Designing a minibinder against an ABM domain-containing protein

The target is an ABM domain-containing protein from Actinomycetes.

Target sequence: MSVVKINVLTVPAEQRETLEQRFASRAGAVENSDGFEWFELLRPVEGTDQYLVYTRWRDEAAFQAWMEGPMKASHQGQGGGERPKPASSSAAVWTFEVVQQAAPPAPEGA

Starting binder sequence: MSLYERRMAALKELARGNPRALRAFYDYAFQGLNLAILYEGEEDDPEARREFRRELNAIYRRAEREIRRILAQ

Structure prediction before any mutation:
Amino acid sequence: MSVVKINVLTVPAEQRETLEQRFASRAGAVENSDGFEWFELLRPVEGTDQYLVYTRWRDEAAFQAWMEGPMKASHQGQGGGERPKPASSSAAVWTFEVVQQAAPPAPEGA
Amino acid sequence: MSLYERRMAALKELARGNPRALRAFYDYAFQGLNLAILYEGEEDDPEARREFRRELNAIYRRAEREIRRILAQ
């Protein structure tokens, strides 16, 4: 059963573009992992002021295996790039199982 | 290896025999990974480094509390 891991971030308005650029620069790292299914960075529009970093995995084991790679290669003290101003965050990670999903029909003419 | 990394590694070993505790460990480690994205490129700013370390330490403390709570059940 697919699992969803969501990191919940509060980001000041003046830092939103920088956050989005940071996540965009990392787009290639996770998509090649075994068991990766989907990634979205969701900007709040209404109903909340928090960003959601949405990831979906084939199962919990796939997520945990992926975590072993980034934890080994973590960004330990690299300087000199663009400077984001990090928010004081009330960070949380929410975990879900996907119990139902649907996609639009294939465009080849069902 | 940083203090945070040593502490999380020890916490992982503590959780290893309990699937619920291990899931919690990886969820908190994921919080730390995402936090690092916010601080990318800030290594030359001492204030940013201190804030990053404070927030990582806060993640570790929450992870330890939750994992020990799970193991005590």

All structures and binding changes described here are computed predictions, not measurements.

Step 1. Tighter or looser binding after E40D in the binder's loop? Prediction: neither, really, so the starting design remains the baseline. Glu40 forms salt bridges with target Arg22 and Arg26. The shorter aspartate loses them and keeps only a backbone hydrogen bond to Arg22. These bridges seem to add little, as is common when charges pair near water.

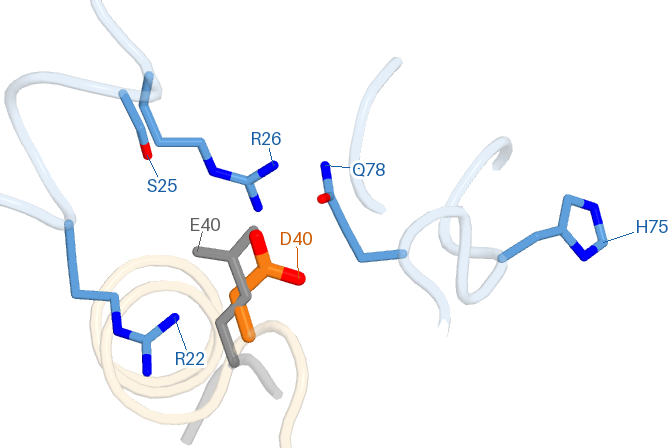
E40D, with the old side chain in gray, the new one in orange, and target residues including Arg22 and Arg26 in blue. Here and below, any dashes link polar atoms that lie close in one sampled model; the text counts only contacts that most of the models share.

Step 2. True or false: relative to the baseline, Y26F with D27V, both in helix 2, would favor binding. Prediction: false; binding would be about the same, and neither is kept. Phe26 loses tyrosine's hydrogen bond to target Glu68, but still lies against Gln64, Met67 and Glu68 and also reaches Met71. Val27 keeps contact with target Val93 while giving up a salt bridge to Lys5, a hydrogen bond to Thr95 and a possible repulsion from Glu60. Those polar bonds appear dispensable, though gains and losses could be cancelling.

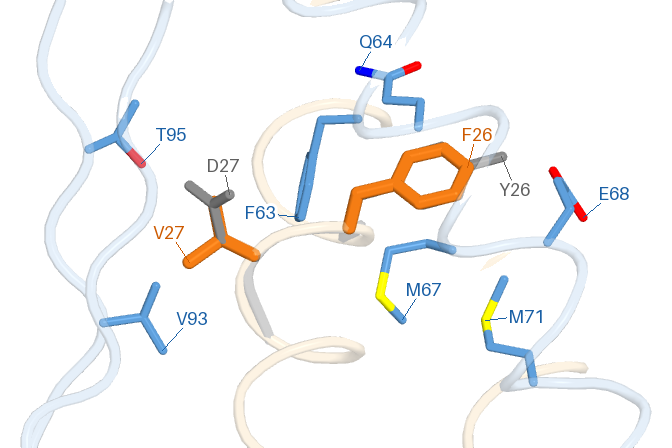
Y26F and D27V beside target Gln64, Met67, Glu68, Met71 and Val93.

Step 3. Assuming a variant with R23N and D27A in helix 2 were built, would it beat the baseline at binding? Prediction: probably not; they would be even, so the baseline stands. Asn23 touches target Glu60, as arginine does, and adds a hydrogen bond to Gln64. Ala27 retains only the contact with target Val93. Again, the design tolerates losing the charge at position 27.

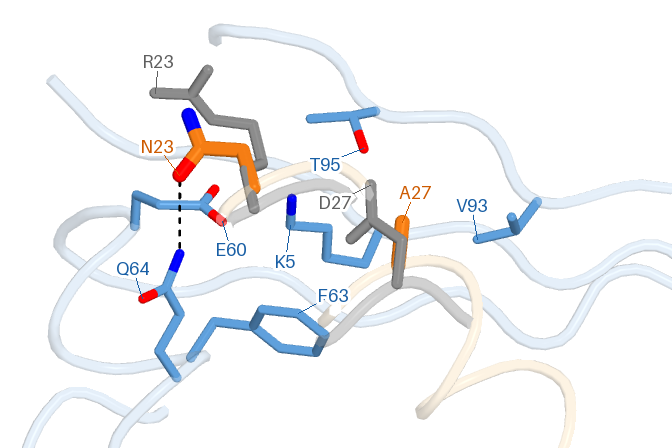
R23N and D27A with target Lys5, Glu60, Gln64 and Val93.

Step 4. Might the loop mutation E42Y be expected to make the design bind more poorly? Prediction: no; it should bind better, and it becomes the baseline. Glu42 touches target Arg83 and Pro84, forming a salt bridge with the arginine. Tyr42 instead extends along the target loop from Arg83 to Pro86 and hydrogen-bonds to the backbone of Pro84. A broad ring plausibly suits this proline-containing surface better than a carboxylate. Nearby, binder Glu47 gains a salt bridge to target Lys85, while binder Asp45 loses its bridge to Arg83.

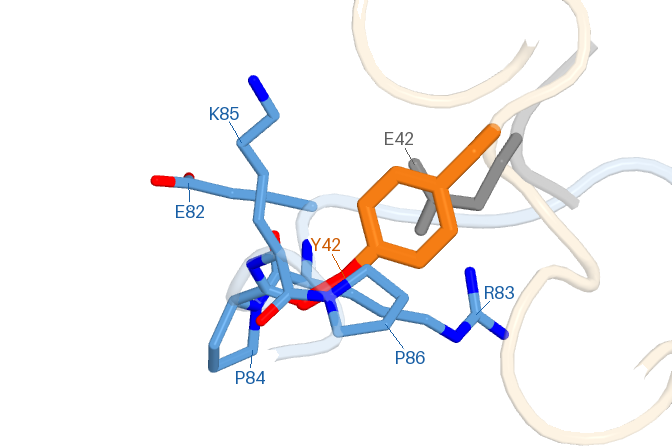
E42Y alongside target Arg83, Pro84, Lys85 and Pro86.

Step 5. Tighter or looser binding after Y26L in helix 2? Prediction: much looser, so Tyr26 stays. The tyrosine rests against target Gln64, Met67 and Glu68 and hydrogen-bonds to Glu68. The leucine variant cannot be placed reliably on the target, leaving no new contacts to compare. Since phenylalanine is tolerated in step 2, the aromatic ring probably matters more than the hydroxyl.

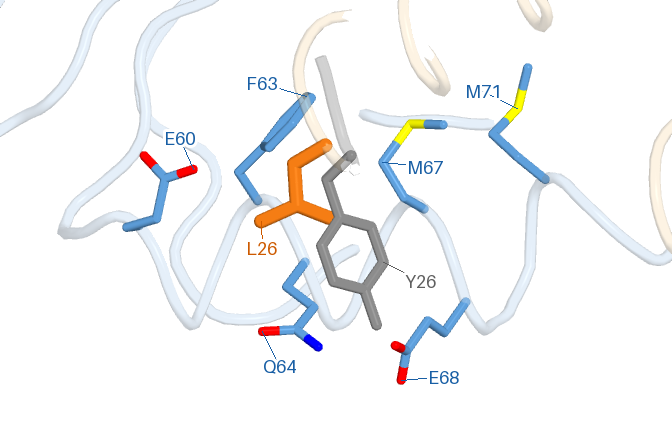
Y26L with target Gln64, Met67 and Glu68.

Step 6. True or false: with Tyr42 now in the binder's loop, E40D would favor binding. Prediction: false; binding would be essentially unaffected, and Glu40 remains. Aspartate again gives up the salt bridges to target Arg22 and Arg26 while preserving the backbone hydrogen bond to Arg22. Binder Gly41 picks up a backbone hydrogen bond to target Arg83, with no evident net benefit.

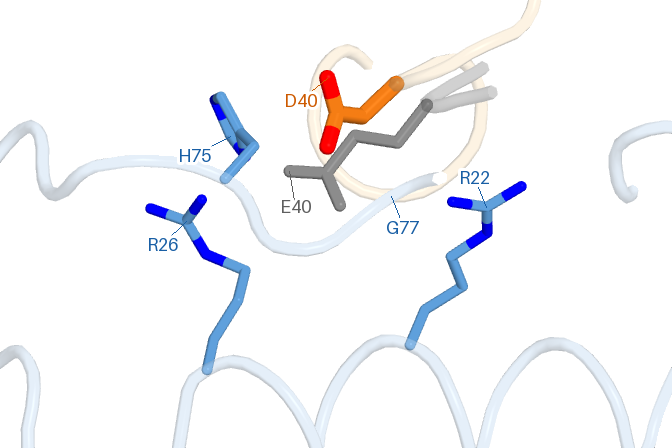
E40D near target Arg22, Arg26, His75 and Gly77.

Step 7. Assuming the D27N variant were built, would it bind better than the baseline? Prediction: probably not; they would be level, and Asp27 is retained. Asparagine has a similar shape without the charge. It replaces the salt bridge to target Lys5 with a hydrogen bond, keeps the contacts with Val93 and Thr95, and removes the like charge near Glu60. This single mutation supports the view that position 27 does not need an acid.

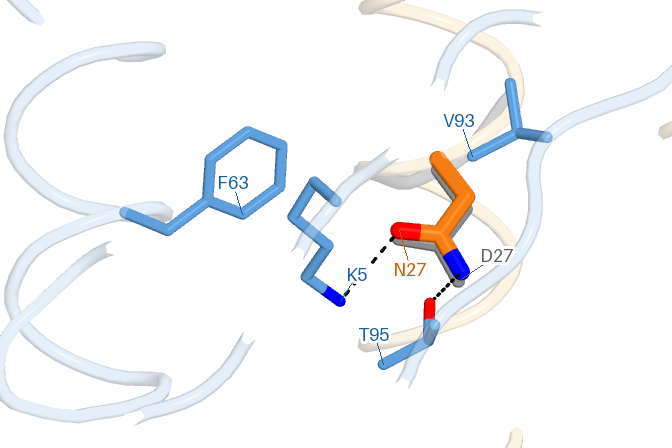
D27N among target Lys5, Phe63, Val93 and Thr95.

Step 8. Might a variant with F30W in helix 2 and Y42E in the loop bind more poorly? Prediction: yes, poorer binding is expected, and both are dropped. Like phenylalanine, Trp30 sits among target Phe63, Trp66, Met67 and Val93, though it touches Asn7 in place of Lys5. Glu42 contacts only target Arg83, losing tyrosine's wider coverage and hydrogen bond. Undoing step 4 could account for the decline, so the effect of tryptophan itself is unresolved.

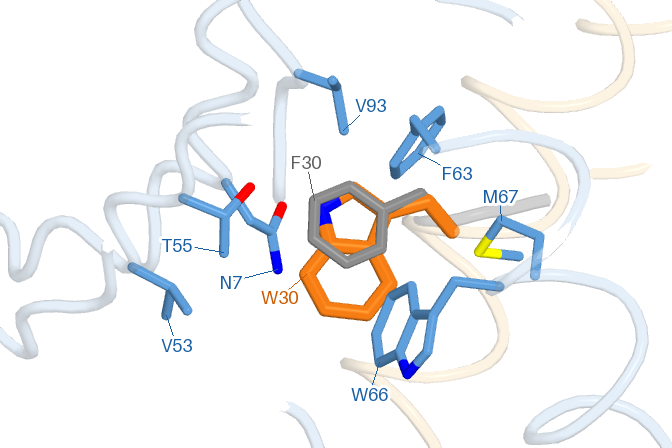
F30W with target Asn7, Phe63, Trp66, Met67 and Val93.

Step 9. Tighter or looser binding after L22Y in helix 2 and E55Q in helix 3? Prediction: tighter, and both enter the baseline. Binder position 22 only grazes target Gln64, whether it holds leucine or tyrosine. Glu55 hardly reaches target Ser89, whereas Gln55 settles against it and hydrogen-bonds to the backbone of Ser88. Elsewhere, binder Gln31 gains a hydrogen bond to the backbone of target Ser90, and binder Tyr42 loses some of its packing. An amide can donate a hydrogen bond where a carboxylate cannot, but this step does not show which mutation brings the gain.

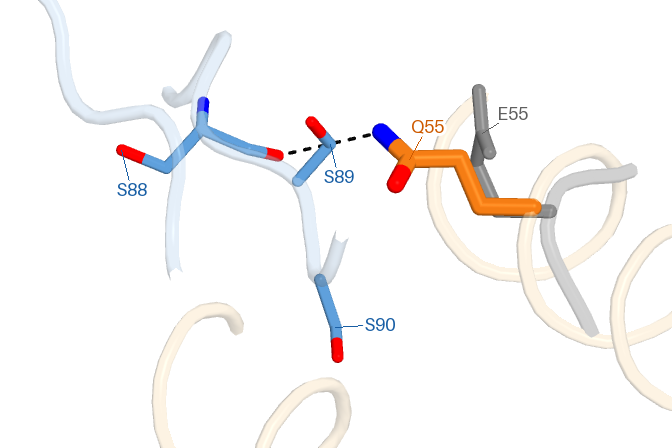
E55Q beside target Ser88, Ser89 and Ser90.

Step 10. True or false: relative to this updated baseline, E40D would favor binding. Prediction: false; binding would hardly change, so the mutation is not adopted. Asp40 keeps the backbone hydrogen bond to target Arg22 and trades the Arg26 salt bridge for contact with Gly77, including a hydrogen bond to its backbone. Either acid seems to serve in this loop position.

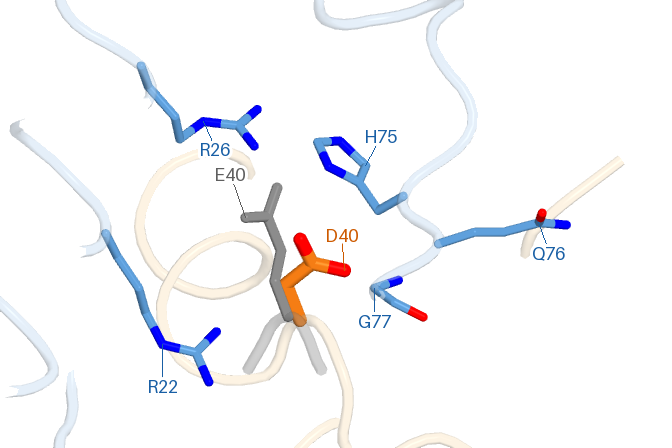
E40D with target Arg22, Arg26, Gln76 and Gly77.

Step 11. Assuming L38D were made in helix 2, would the variant beat the baseline at binding? Prediction: probably not; it would fall far short, and Leu38 stays. Leucine contacts target Leu9, Leu19, Ser88 and Ser89, while aspartate offers only a hydrogen bond to Ser88. Binder Leu33 and Ile37 also lose touch with target Trp66 and Phe23, respectively. The likely cost is replacing hydrophobic contact with a charge that must shed water beside nonpolar side chains.

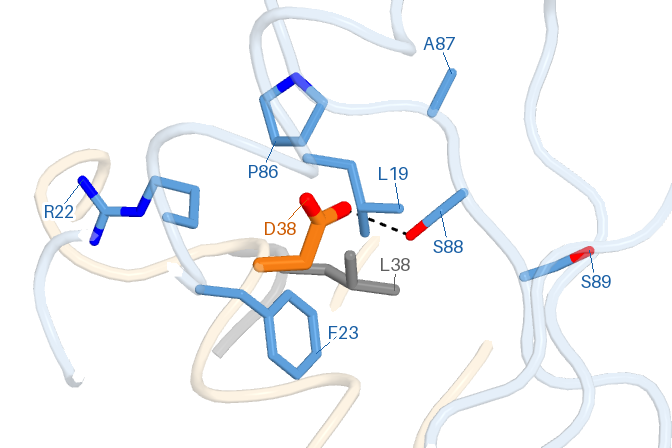
L38D among target Leu19, Phe23, Ser88 and Ser89.

Step 12. Might N34M in helix 2 be expected to weaken binding? Prediction: no; the variant should bind better, and it is the new baseline. Asn34 touches only target Asn7. Methionine keeps that contact and reaches Leu9, Phe23 and Val53, although binder Ile37 loses contact with Phe23. The longer, flexible, nonpolar side chain appears to fill a hydrophobic space that asparagine leaves open.

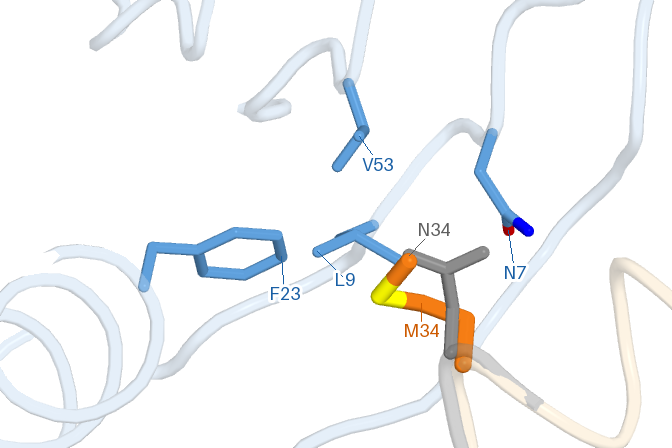
N34M with target Asn7, Leu9, Phe23 and Val53.

Step 13. Tighter or looser binding after R23H and L33V, both in helix 2? Prediction: far looser, and neither is carried forward. His23 preserves arginine's contact with target Glu60. Leu33 touches target Met67 and Pro70, but the shorter valine reaches only Pro70, and binder Gln55 loses its hydrogen bond to target Ser88. Valine's reduced reach and weaker preference for helices may contribute, but these modest contact changes do not fully explain so large a drop, and neither mutation is tested alone.

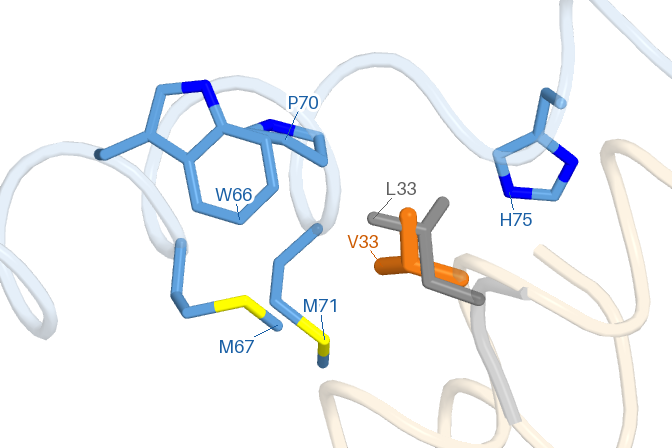
L33V near target Trp66, Met67, Pro70 and Met71.

Step 14. True or false: relative to the baseline, Q55E in helix 3 would favor binding. Prediction: false; binding would be much the same, and Gln55 is kept. Glutamate loses the hydrogen bond to target Ser88 and the contact with Ser89, finding no stable partner, while binder Glu40 regains a salt bridge to target Arg22. Gln55 thus seems unnecessary in this setting. That hints at a role for binder Tyr22 in step 9, though its contacts do not explain one.

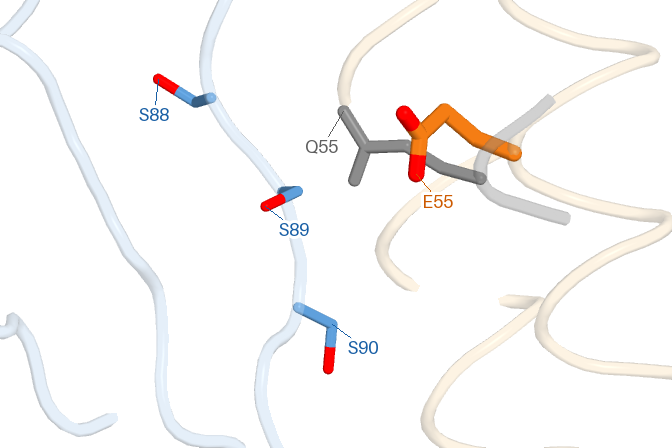
Q55E beside target Ser88, Ser89 and Ser90.

Step 15. Assuming the F30I variant were built, would it outdo the baseline at binding? Prediction: probably not; it would fall short, so Phe30 remains. Isoleucine still touches target Asn7, Phe63, Trp66, Met67 and Val93, but loses the contact with Lys5 and the backbone hydrogen bond to Asn7. Binder Leu33 also parts from target Met67. Hydrophobicity alone seems insufficient here, and a flat ring probably fits the aromatic neighbors better than a branched chain.

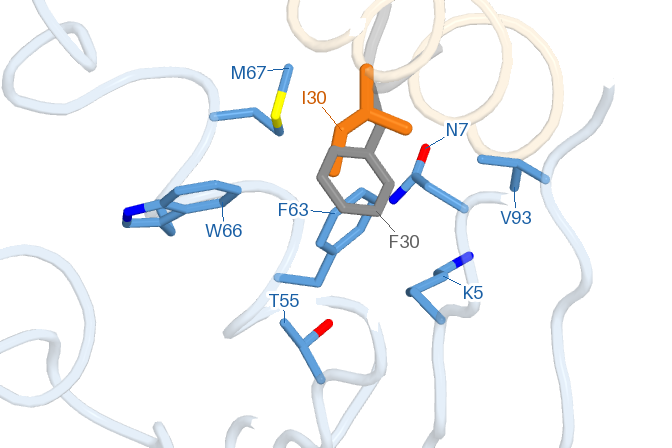
F30I among target Lys5, Asn7, Phe63, Trp66, Met67 and Val93.

Step 16. Might E47Q in helix 3 be expected to give poorer binding? Prediction: no; binding should be similar, and the baseline is unchanged. Glu47 lies against target Lys85 and forms a salt bridge with it. Glutamine keeps the contact and substitutes a hydrogen bond, suggesting that a neutral polar partner is enough for this lysine.

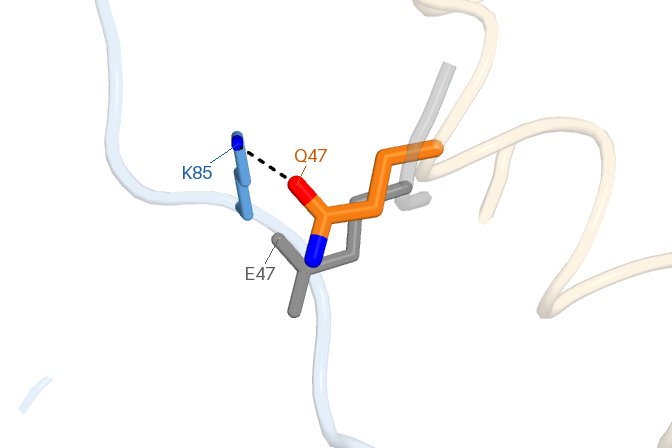
E47Q next to target Lys85.

The best design overall is the one from step 12, which carries L22Y, N34M, E42Y and E55Q. It is predicted to bind far better than the starting design, with a confidently modelled interface.

Final binder sequence: MSLYERRMAALKELARGNPRAYRAFYDYAFQGLMLAILYEGYEDDPEARREFRRQLNAIYRRAEREIRRILAQ

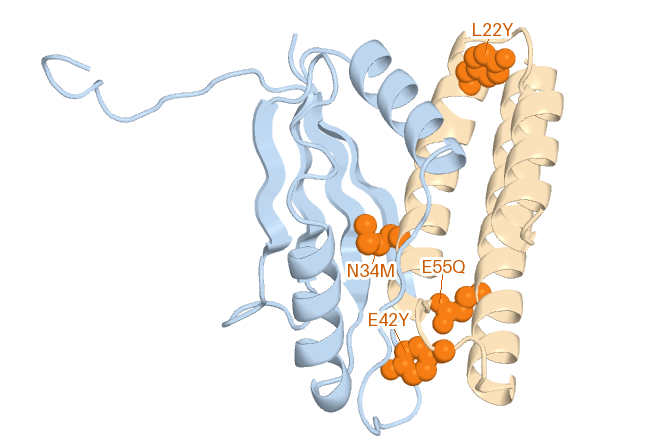
The whole final complex, with the target pale blue, the binder pale orange and side chains that differ from the start as orange spheres.

For this target, the predictions favor aromatic and nonpolar side chains along binder helix 2. Position 26 prefers a ring against target Gln64, Met67 and Glu68, and position 30 prefers phenylalanine to isoleucine among target Phe63, Trp66 and Val93. Position 34 benefits from a long nonpolar side chain, methionine, reaching target Leu9, Phe23 and Val53, while position 38 strongly favors leucine over aspartate. In the binder's loop, tyrosine is favored at position 42, beside target Pro86. Binder Tyr22 and Gln55 help as a pair, although the glutamine later proves replaceable.

The predictions argue against leucine at binder position 26, an acid at 38, and histidine at 23 combined with valine at 33. They are largely indifferent to the salt bridges made by binder positions 27, 40 and 47, so well-fitted nonpolar contact appears to count for more here than charge pairing.